Researcher: This site mixes exposed aromatic rings with acidic and basic side chains, so a binder has to cover greasy surface while satisfying the polar groups beside it. The target is a HAD-IB family hydrolase from a candidate division WOR-3 bacterium, and the binder is a nanobody, numbered sequentially rather than by an antibody scheme.

Target sequence: MSKACFFDLDGTLIPNPSSEVRFLKILFKKLQISPSGVVIWFLESLFKYKNFKNSKAYYHGLKAEHIYKVLKSSQNKIIKAISQKAIDHIEQKRKEGYRLFLITGAPDFIAQVVSDYLKLEGFYASFLEIRNGKYTGKIKGKIPFGKNKEFILKEIARREGIELKNSITYADHHKDIHFLEASGIFFAVNPTKKLRKIVPQNQILIWD

Starting nanobody: EVQLVESGGGLVQAGGSLRLSCVASGIDDDLYSMAWYRQPPGNERDWVATITVGYGSYADSVKGRFTVSRDNAKNTLYLQMNSLEPEDTATYYCWDYLHQIWGQGTLVTVSS

Backbone model:
């Protein structure tokens, strides 16, 4: 039976601000949108989508090709934000025979950049719907937040023949407690105050 | 239901080329975030290449020799393999990140 590591991305492999915030700053700069324009953009996204938390409406109508161009020019900033301690840890677990997976709420194209750089076996992310070469603002599949991360992890484990009892999960946020507890071993990385209070000290890692 | 069917494998001499195809059925949107993996005989499955949003990324062992691309009108993912080496011998699998499914695989054998 194989064993795996399951990593969250933002707050875990990449300290705050999130990978998506880092990307959006570059995108809005290239679109020459003023700070007030950014606020209006997000507010309009909220009103346009009644299920805003189940969508990424701020991508609505953008050409996927344009996102690719921005991503290509900015991916080094995302890669540079990955904690060196996380990189070293991942390499050690690879040597110990762990299969390596990423489960993240970040957009799929960001998860791809991180996964390729770290040579991860696979990822599950917020897969953004594309129609006729343009983003619709909708997320396809199960949205990887909260308890859905636990479900996604278990589906990967079942499909891949992974033994969860000998596998490890990594996350920073107390809202991910079900995800963390899904494997037999877990580490709270850079934990929130609430998560720190409920996790034994020897299961806390600081990846700055 | 989403299904992936690989084709284009076969026997080729070292230095030769092959083009693999992966046809996706049961999909009602543009193909996005897909990958090629390979499993050499008696070994673990290895990542080969991934394509998203027109951006291809590659394992170090295949950079410059392999190119991933897609034709959304045909729901088909391609892997162009040039300058093939005996070490490229493997069963090649198509992977769909969104639907979390594998294809059945197509065998590539590179003779010296």
């Amino acid at each position: 039976m194989s064993k795996a590591c399951f990593f969250d991305l933002d707050g875990t492999l990449i300290p705050n601000p999130s990978s998506e915030v880092r990307f959006l700053k570059i995108l809005f700069k290239k679109l020459q949108i003023s700070p007030s324009g950014v606020v209006i953009w997000f507010l309009e996204s909220l009103f346009k989508y009644k299920n805003f938390k189940n969508s990424k409406a701020y991508y609505h109508g953008l050409k996927a090709e344009h996102i690719y161009k921005v991503l290509k020019s900015s991916q080094n900033k995302i890669i540079k934000a990955i904690s060196q301690k996380a990189i070293d840890h991942i390499e050690q677990k690879r040597k110990e025979g762990y299969r390596l997976f990423l489960i993240t709420g970040a957009p799929d194209f960001i998860a791809q950049v991180v996964s390729d750089y770290l040579k991860l076996e696979g990822f599950y992310a917020s897969f953004l719907e594309i129609r006729n070469g343009k983003y619709t603002g909708k997320i396809k599949g199960k949205i990887p937040f909260g308890k859905n991360k636990e479900f996604i992890l278990k589906e990967i484990a079942r499909r891949e023949g992974i033994e969860l009892k000998n596998s490890i999960t990594y996350a920073d946020h107390h809202k991910d407690i079900h995800f963390l507890e899904a494997s037999g071993i877990f580490f709270a990385v850079n934990p929130t105050k609430k998560l720190r209070k409920i996790v034994p000290q020897n299961q806390i890692l600081i990846w700055d | 239901e989403v299904q992936l069917v690989e084709s284009g494998g076969g026997l080729v001499q070292a230095g030769g080329s092959l083009r693999l195809s992966c046809v996706a059925s049961g999909i009602d949107d543009d193909l996005y975030s897909m990958a090629w993996y390979r499993q050499p005989p008696g070994n673990e499955r290895d990542w080969v290449a991934t394509i998203t949003v027109g951006y291809g990324s590659y394992a170090d062992s295949v950079k410059g020799r392999f190119t991933v691309s897609r034709d959304n009108a045909k729901n088909t993912l391609y892997l162009q393999m040039n300058s093939l080496e005996p070490e490229d011998t493997a069963t090649y699998y198509c992977w769909d990140y969104l639907h979390q499914i594998w294809g059945q695989g197509t065998l590539v054998t590179v003779s010296s």

Modeller: Every structure and outcome here is a computed prediction, untested by experiment.

Researcher: What does L98W, in CDR3, do to complex formation?

Modeller: It is predicted to disfavour it. The binder's Leu98 rests against target Phe127 and Lys140, while the tryptophan variant has no reliable pose. The indole may be too bulky. The starting design remains the current lead.

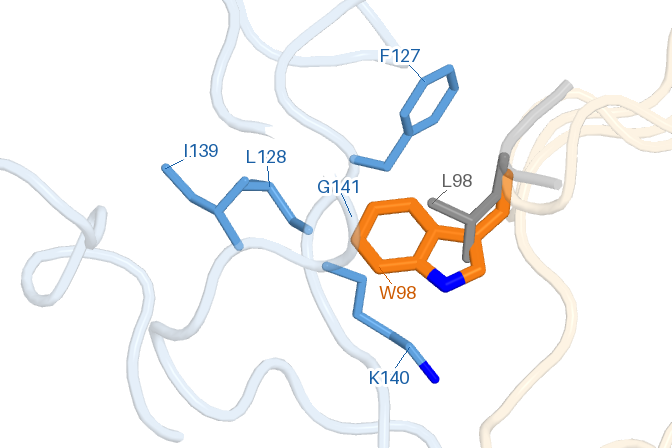
L98W overlaid on the earlier pose near target Phe127 and Lys140, with the old side chain gray, the new one orange and target residues blue. The close-ups each come from a single predicted structure, whose polar contacts are dashed; some don't hold up in repeat predictions, and the text doesn't count them.

Researcher: Is Q100R, also in CDR3, a gain, a loss or neutral for binding?

Modeller: A large predicted loss. Gln100 lies against target Tyr124 and Arg159 and hydrogen-bonds to the latter. The variant cannot be placed confidently, but repulsion between two arginines is a plausible cause. Gln100 stays.

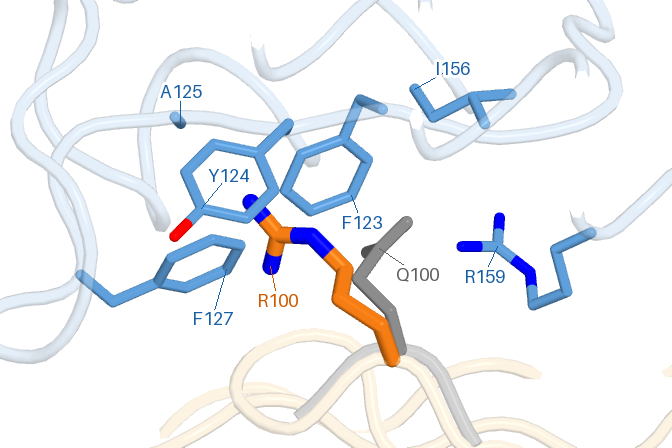
Q100R overlaid on the earlier pose near target Tyr124 and Arg159.

Researcher: V53I in CDR2 with L98V: better, worse or a tie?

Modeller: Better, as modelled, and this becomes the current lead. Val53 touches target Ala64 and Tyr68; isoleucine, one carbon larger, meets Ile67, Tyr68 and Phe109. Val98 keeps leucine's partners. Elsewhere, binder Thr52 gains a hydrogen bond to target Gln112, and binder Trp102 loses one to Glu160. Fuller hydrophobic packing may help, though neither change can be credited alone.

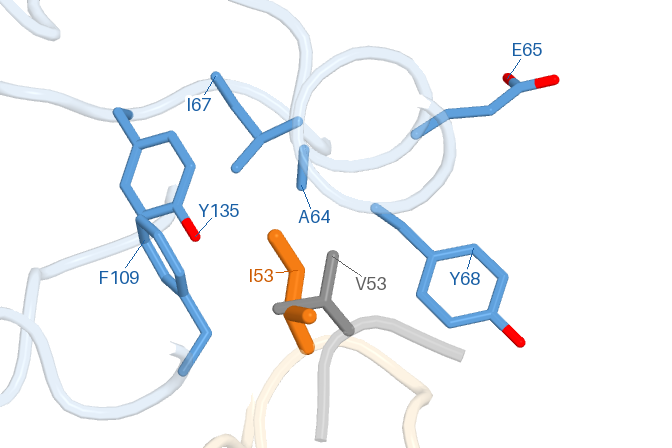
V53I among target Ala64, Ile67, Tyr68 and Phe109.

Researcher: Does D30I in CDR1, with V98Y, strengthen binding?

Modeller: No, predicted binding is far weaker, and both are dropped. Asp30 hydrogen-bonds to the backbone of target Ile130, Asn132 and Gly133. An isoleucine side chain cannot accept hydrogen bonds, and tyrosine may crowd target Phe127 and Lys140. With no dependable pose, either could be responsible.

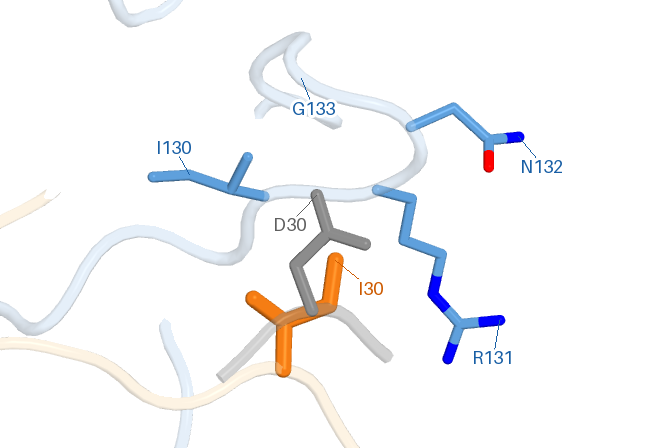
D30I beside the target loop from Ile130 to Gly133.

Researcher: Would you expect I53R with Y97K, in CDR3, to loosen the hold?

Modeller: Yes, it is expected to loosen greatly, so the current lead stands. Ile53 sits in its hydrophobic patch, and Tyr97 lies on target Phe123 and Phe127. No convincing pose emerges, perhaps because both changes bring charge onto nonpolar surface.

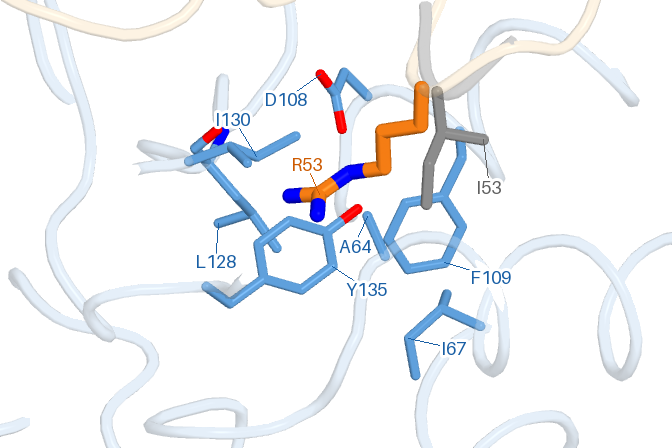
I53R overlaid on the earlier pose near target Ile67 and Phe109.

Researcher: Does D29F in CDR1, with W95Y in CDR3, enhance affinity over the current lead?

Modeller: No, predicted affinity is sharply diminished, and neither is kept. Asp29 forms a salt bridge with target Lys140, which phenylalanine cannot. Trp95 leans on target Arg159, and tyrosine offers a smaller ring. The variant's pose is too uncertain to show which matters.

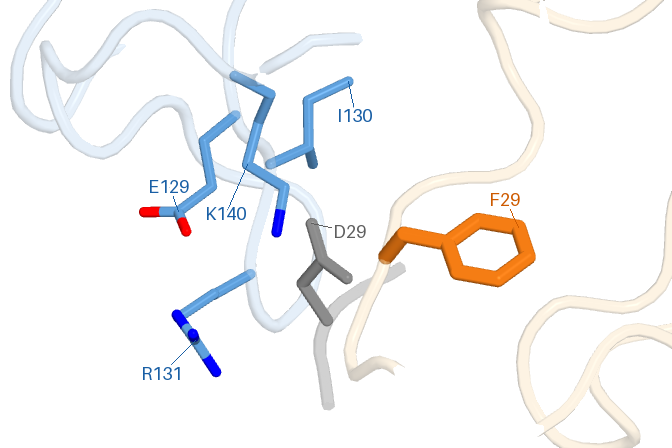
D29F overlaid on the earlier pose near target Glu129, Arg131 and Lys140.

Researcher: How do Y32N in CDR1 and T50S in CDR2 affect complex formation?

Modeller: They are predicted to favour it, and both join the current lead. Tyr32 rests on target Lys140, whereas Asn32 hydrogen-bonds to target Asp108 and the Leu128 backbone. Ser50 only grazes target Gln112, giving up threonine's backbone hydrogen bond there and its contact with Phe123. The amide's new bonds may outweigh those losses, but the changes are not separated.

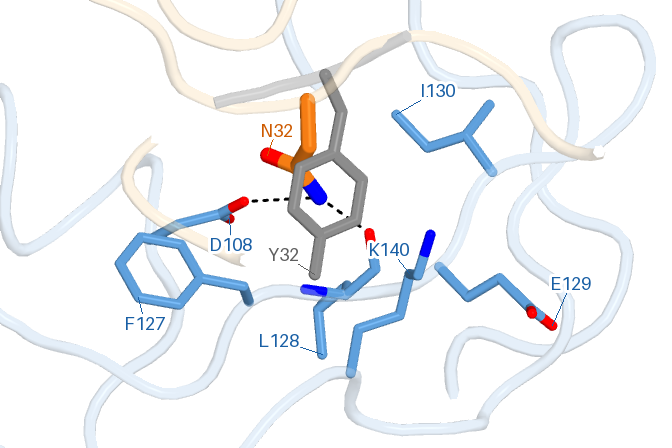
Y32N near target Asp108, Leu128 and Lys140.

Researcher: How would you label V98P: gain, loss or neutral?

Modeller: A predicted gain, so Pro98 is carried forward. Like valine, it touches target Phe127 and Lys140. Meanwhile binder Asn32 reaches target Ile130, and binder Thr52 touches Asp108 and regains a hydrogen bond to Gln112 lost in the previous round. Proline restricts the backbone and may hold CDR3 in a suitable shape.

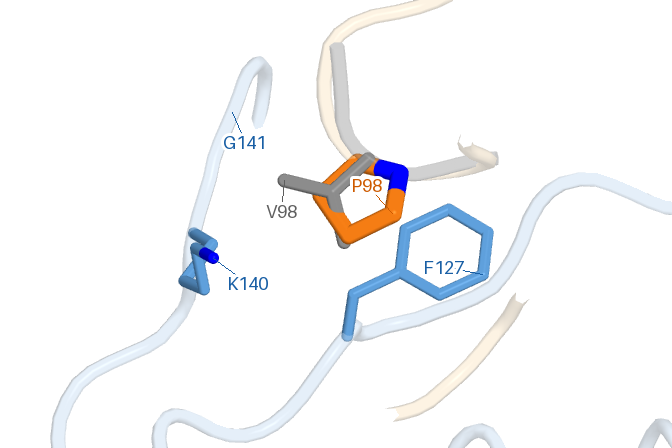
V98P beside target Phe127 and Lys140.

Researcher: Is I27R in CDR1, with Y97L, better, worse or a tie?

Modeller: A predicted tie, leaving the current lead in place. Ile27 just brushes target Lys140, and arginine puts a like charge near it. Leu97 still covers target Phe123 and Phe127, suggesting that an aromatic ring is not essential there, although opposing effects could cancel.

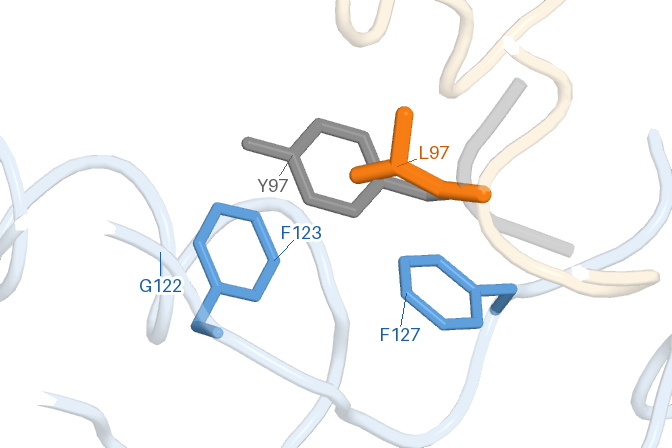
Y97L beside target Phe123 and Phe127.

Researcher: Do S33D in CDR1 and I51L in CDR2 strengthen binding?

Modeller: No, modelled binding is much weaker, with no trustworthy pose, and both are discarded. Ser33 hydrogen-bonds to target Asp108 and touches Phe127, so aspartate would probably set acid against acid. Ile51 hardly meets target Gln112, but leucine could still affect the nanobody's own packing.

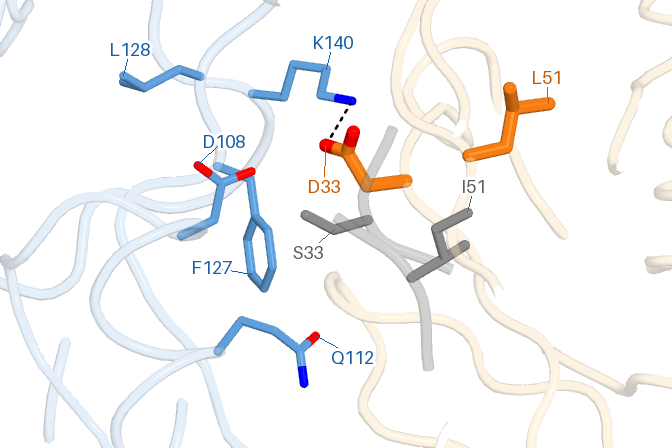
S33D and I51L with target Asp108, Gln112 and Phe127.

Researcher: Would Y55T in CDR2, with Y97W, loosen the hold?

Modeller: Yes, it is predicted to loosen, so neither is adopted. Tyr55 spans target Tyr68, Gln75, Gln112, Val113 and Asp116, hydrogen-bonding to Gln75 and Asp116. Threonine manages only a hydrogen bond to Tyr68. Trp97 keeps both target phenylalanines and adds Gly122, which points to the lost Tyr55 contacts as the likelier cause.

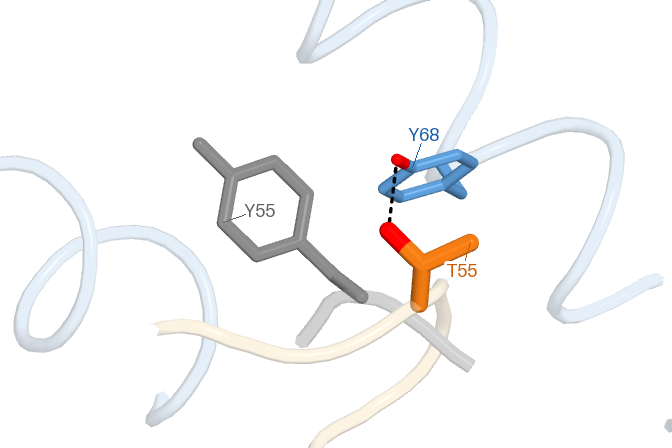
Y55T near target Tyr68, with the old binder overlaid on the new pose.

Researcher: Do D28A and D30N, both in CDR1, enhance affinity?

Modeller: No, computed affinity falls a long way, and both aspartates stay. Asp28 has a salt bridge and a backbone hydrogen bond with target Arg131, which alanine scarcely touches. Asn30 preserves the hydrogen bonds to the target loop but loses contact with Arg131. Removing two negative charges beside that arginine may explain the drop.

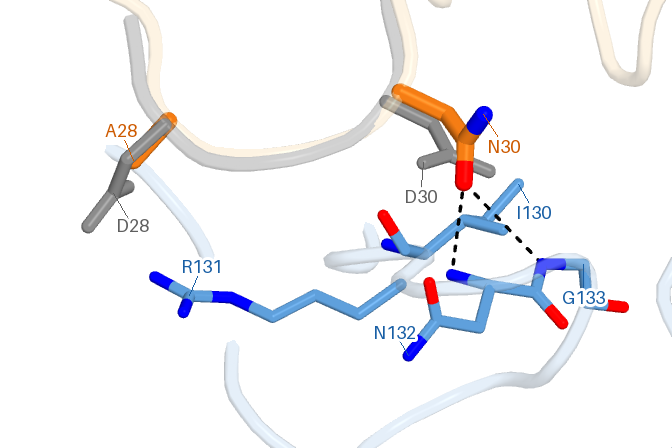
D28A and D30N beside target Ile130, Arg131, Asn132 and Gly133.

Researcher: What happens to complex formation with D29E and D30W?

Modeller: It is predicted to be strongly disfavoured, and the current lead is unchanged. Glutamate keeps the charge that pairs Asp29 with target Lys140 but lengthens its reach. Tryptophan replaces the small carboxylate tucked against the target's Ile130 loop. Crowding is plausible, though no reliable pose supports it.

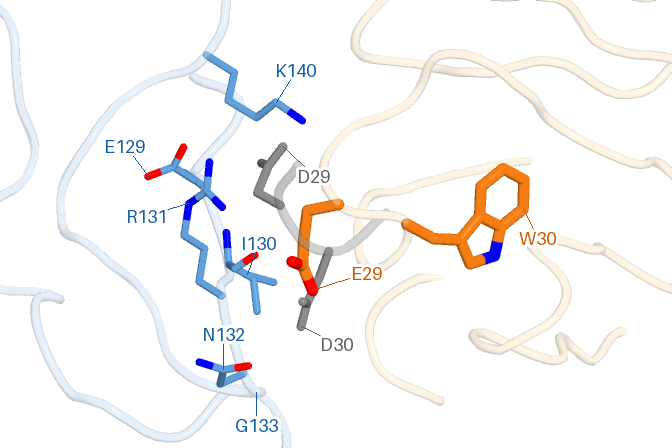
D29E and D30W near target Glu129, Ile130, Arg131 and Lys140.

Researcher: Is D29K with I51N a gain, a loss or neutral?

Modeller: A heavy predicted loss, so neither carries forward. Lys29 still touches target Glu129 and Arg131, but loses the Lys140 salt bridge and puts positive charge beside Arg131. Binder Asp28 also loses its bonds to that arginine. Asn51, like isoleucine, only skims target Gln112, so the charge reversal is the more visible suspect.

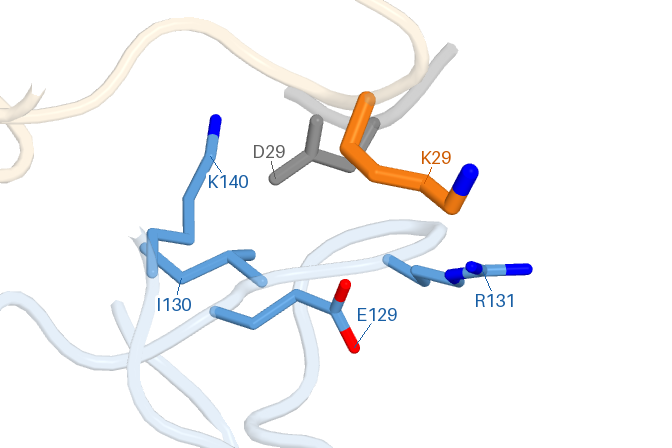
D29K among target Glu129, Arg131 and Lys140.

Researcher: And D28E with Y55R: better, worse or a tie?

Modeller: Worse, by prediction, and both are set aside. Glu28 keeps the backbone hydrogen bond to target Arg131 but not the salt bridge. Arg55 touches only target Tyr68, losing tyrosine's other partners. Both contact sets shrink, so either change could contribute.

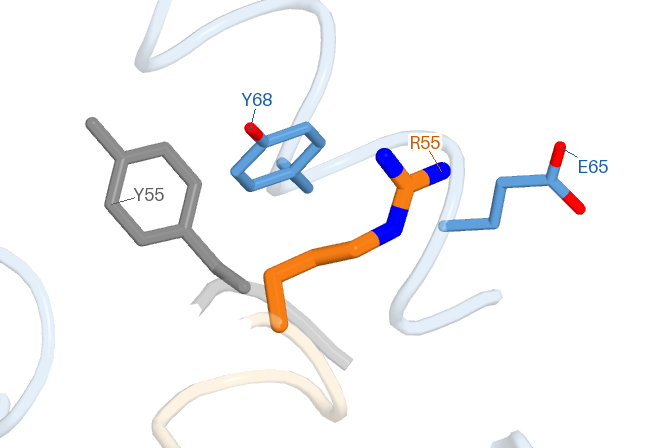
Y55R near target Glu65 and Tyr68, with the old binder overlaid on the new pose.

Researcher: Which design comes out best overall?

Modeller: The one carrying Y32N, T50S, V53I and L98P, the last reached through valine. It is predicted to bind far better than the start, with moderate confidence in its interface.

Final nanobody: EVQLVESGGGLVQAGGSLRLSCVASGIDDDLNSMAWYRQPPGNERDWVASITIGYGSYADSVKGRFTVSRDNAKNTLYLQMNSLEPEDTATYYCWDYPHQIWGQGTLVTVSS

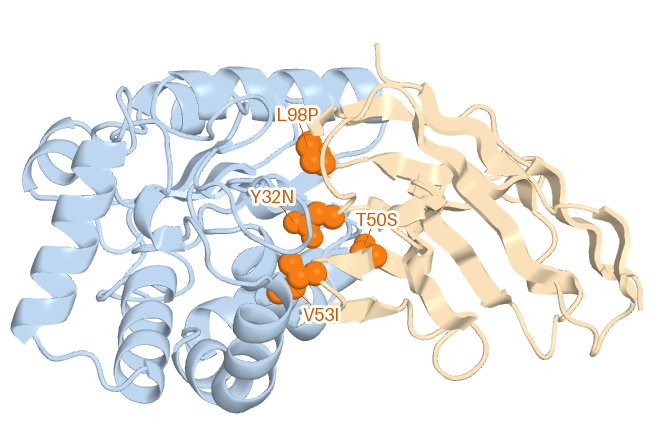
The final complex, with the target pale blue, the binder pale orange and side chains that differ from the start as orange spheres.

Researcher: So what does this target want from a binder?

Modeller: The predictions favor aspartates at binder positions 28 to 30, facing target Arg131, Lys140 and the loop backbone, and small neutral hydrogen-bonding residues at 32 and 33, facing target Asp108. In CDR2 they favor isoleucine at 53 on the hydrophobic patch, and tyrosine at 55 for both packing and hydrogen bonds. In CDR3, they favor a hydrophobic residue at 97, compact proline at 98, and Trp95 and Gln100 against target Arg159.

They argue against bulky aromatics at 98, positive charge at 100 or on the hydrophobic patches, an acid facing Asp108, and disturbing the three aspartates. Most of these preferences come from paired changes; the evidence is most direct at 98 and 100.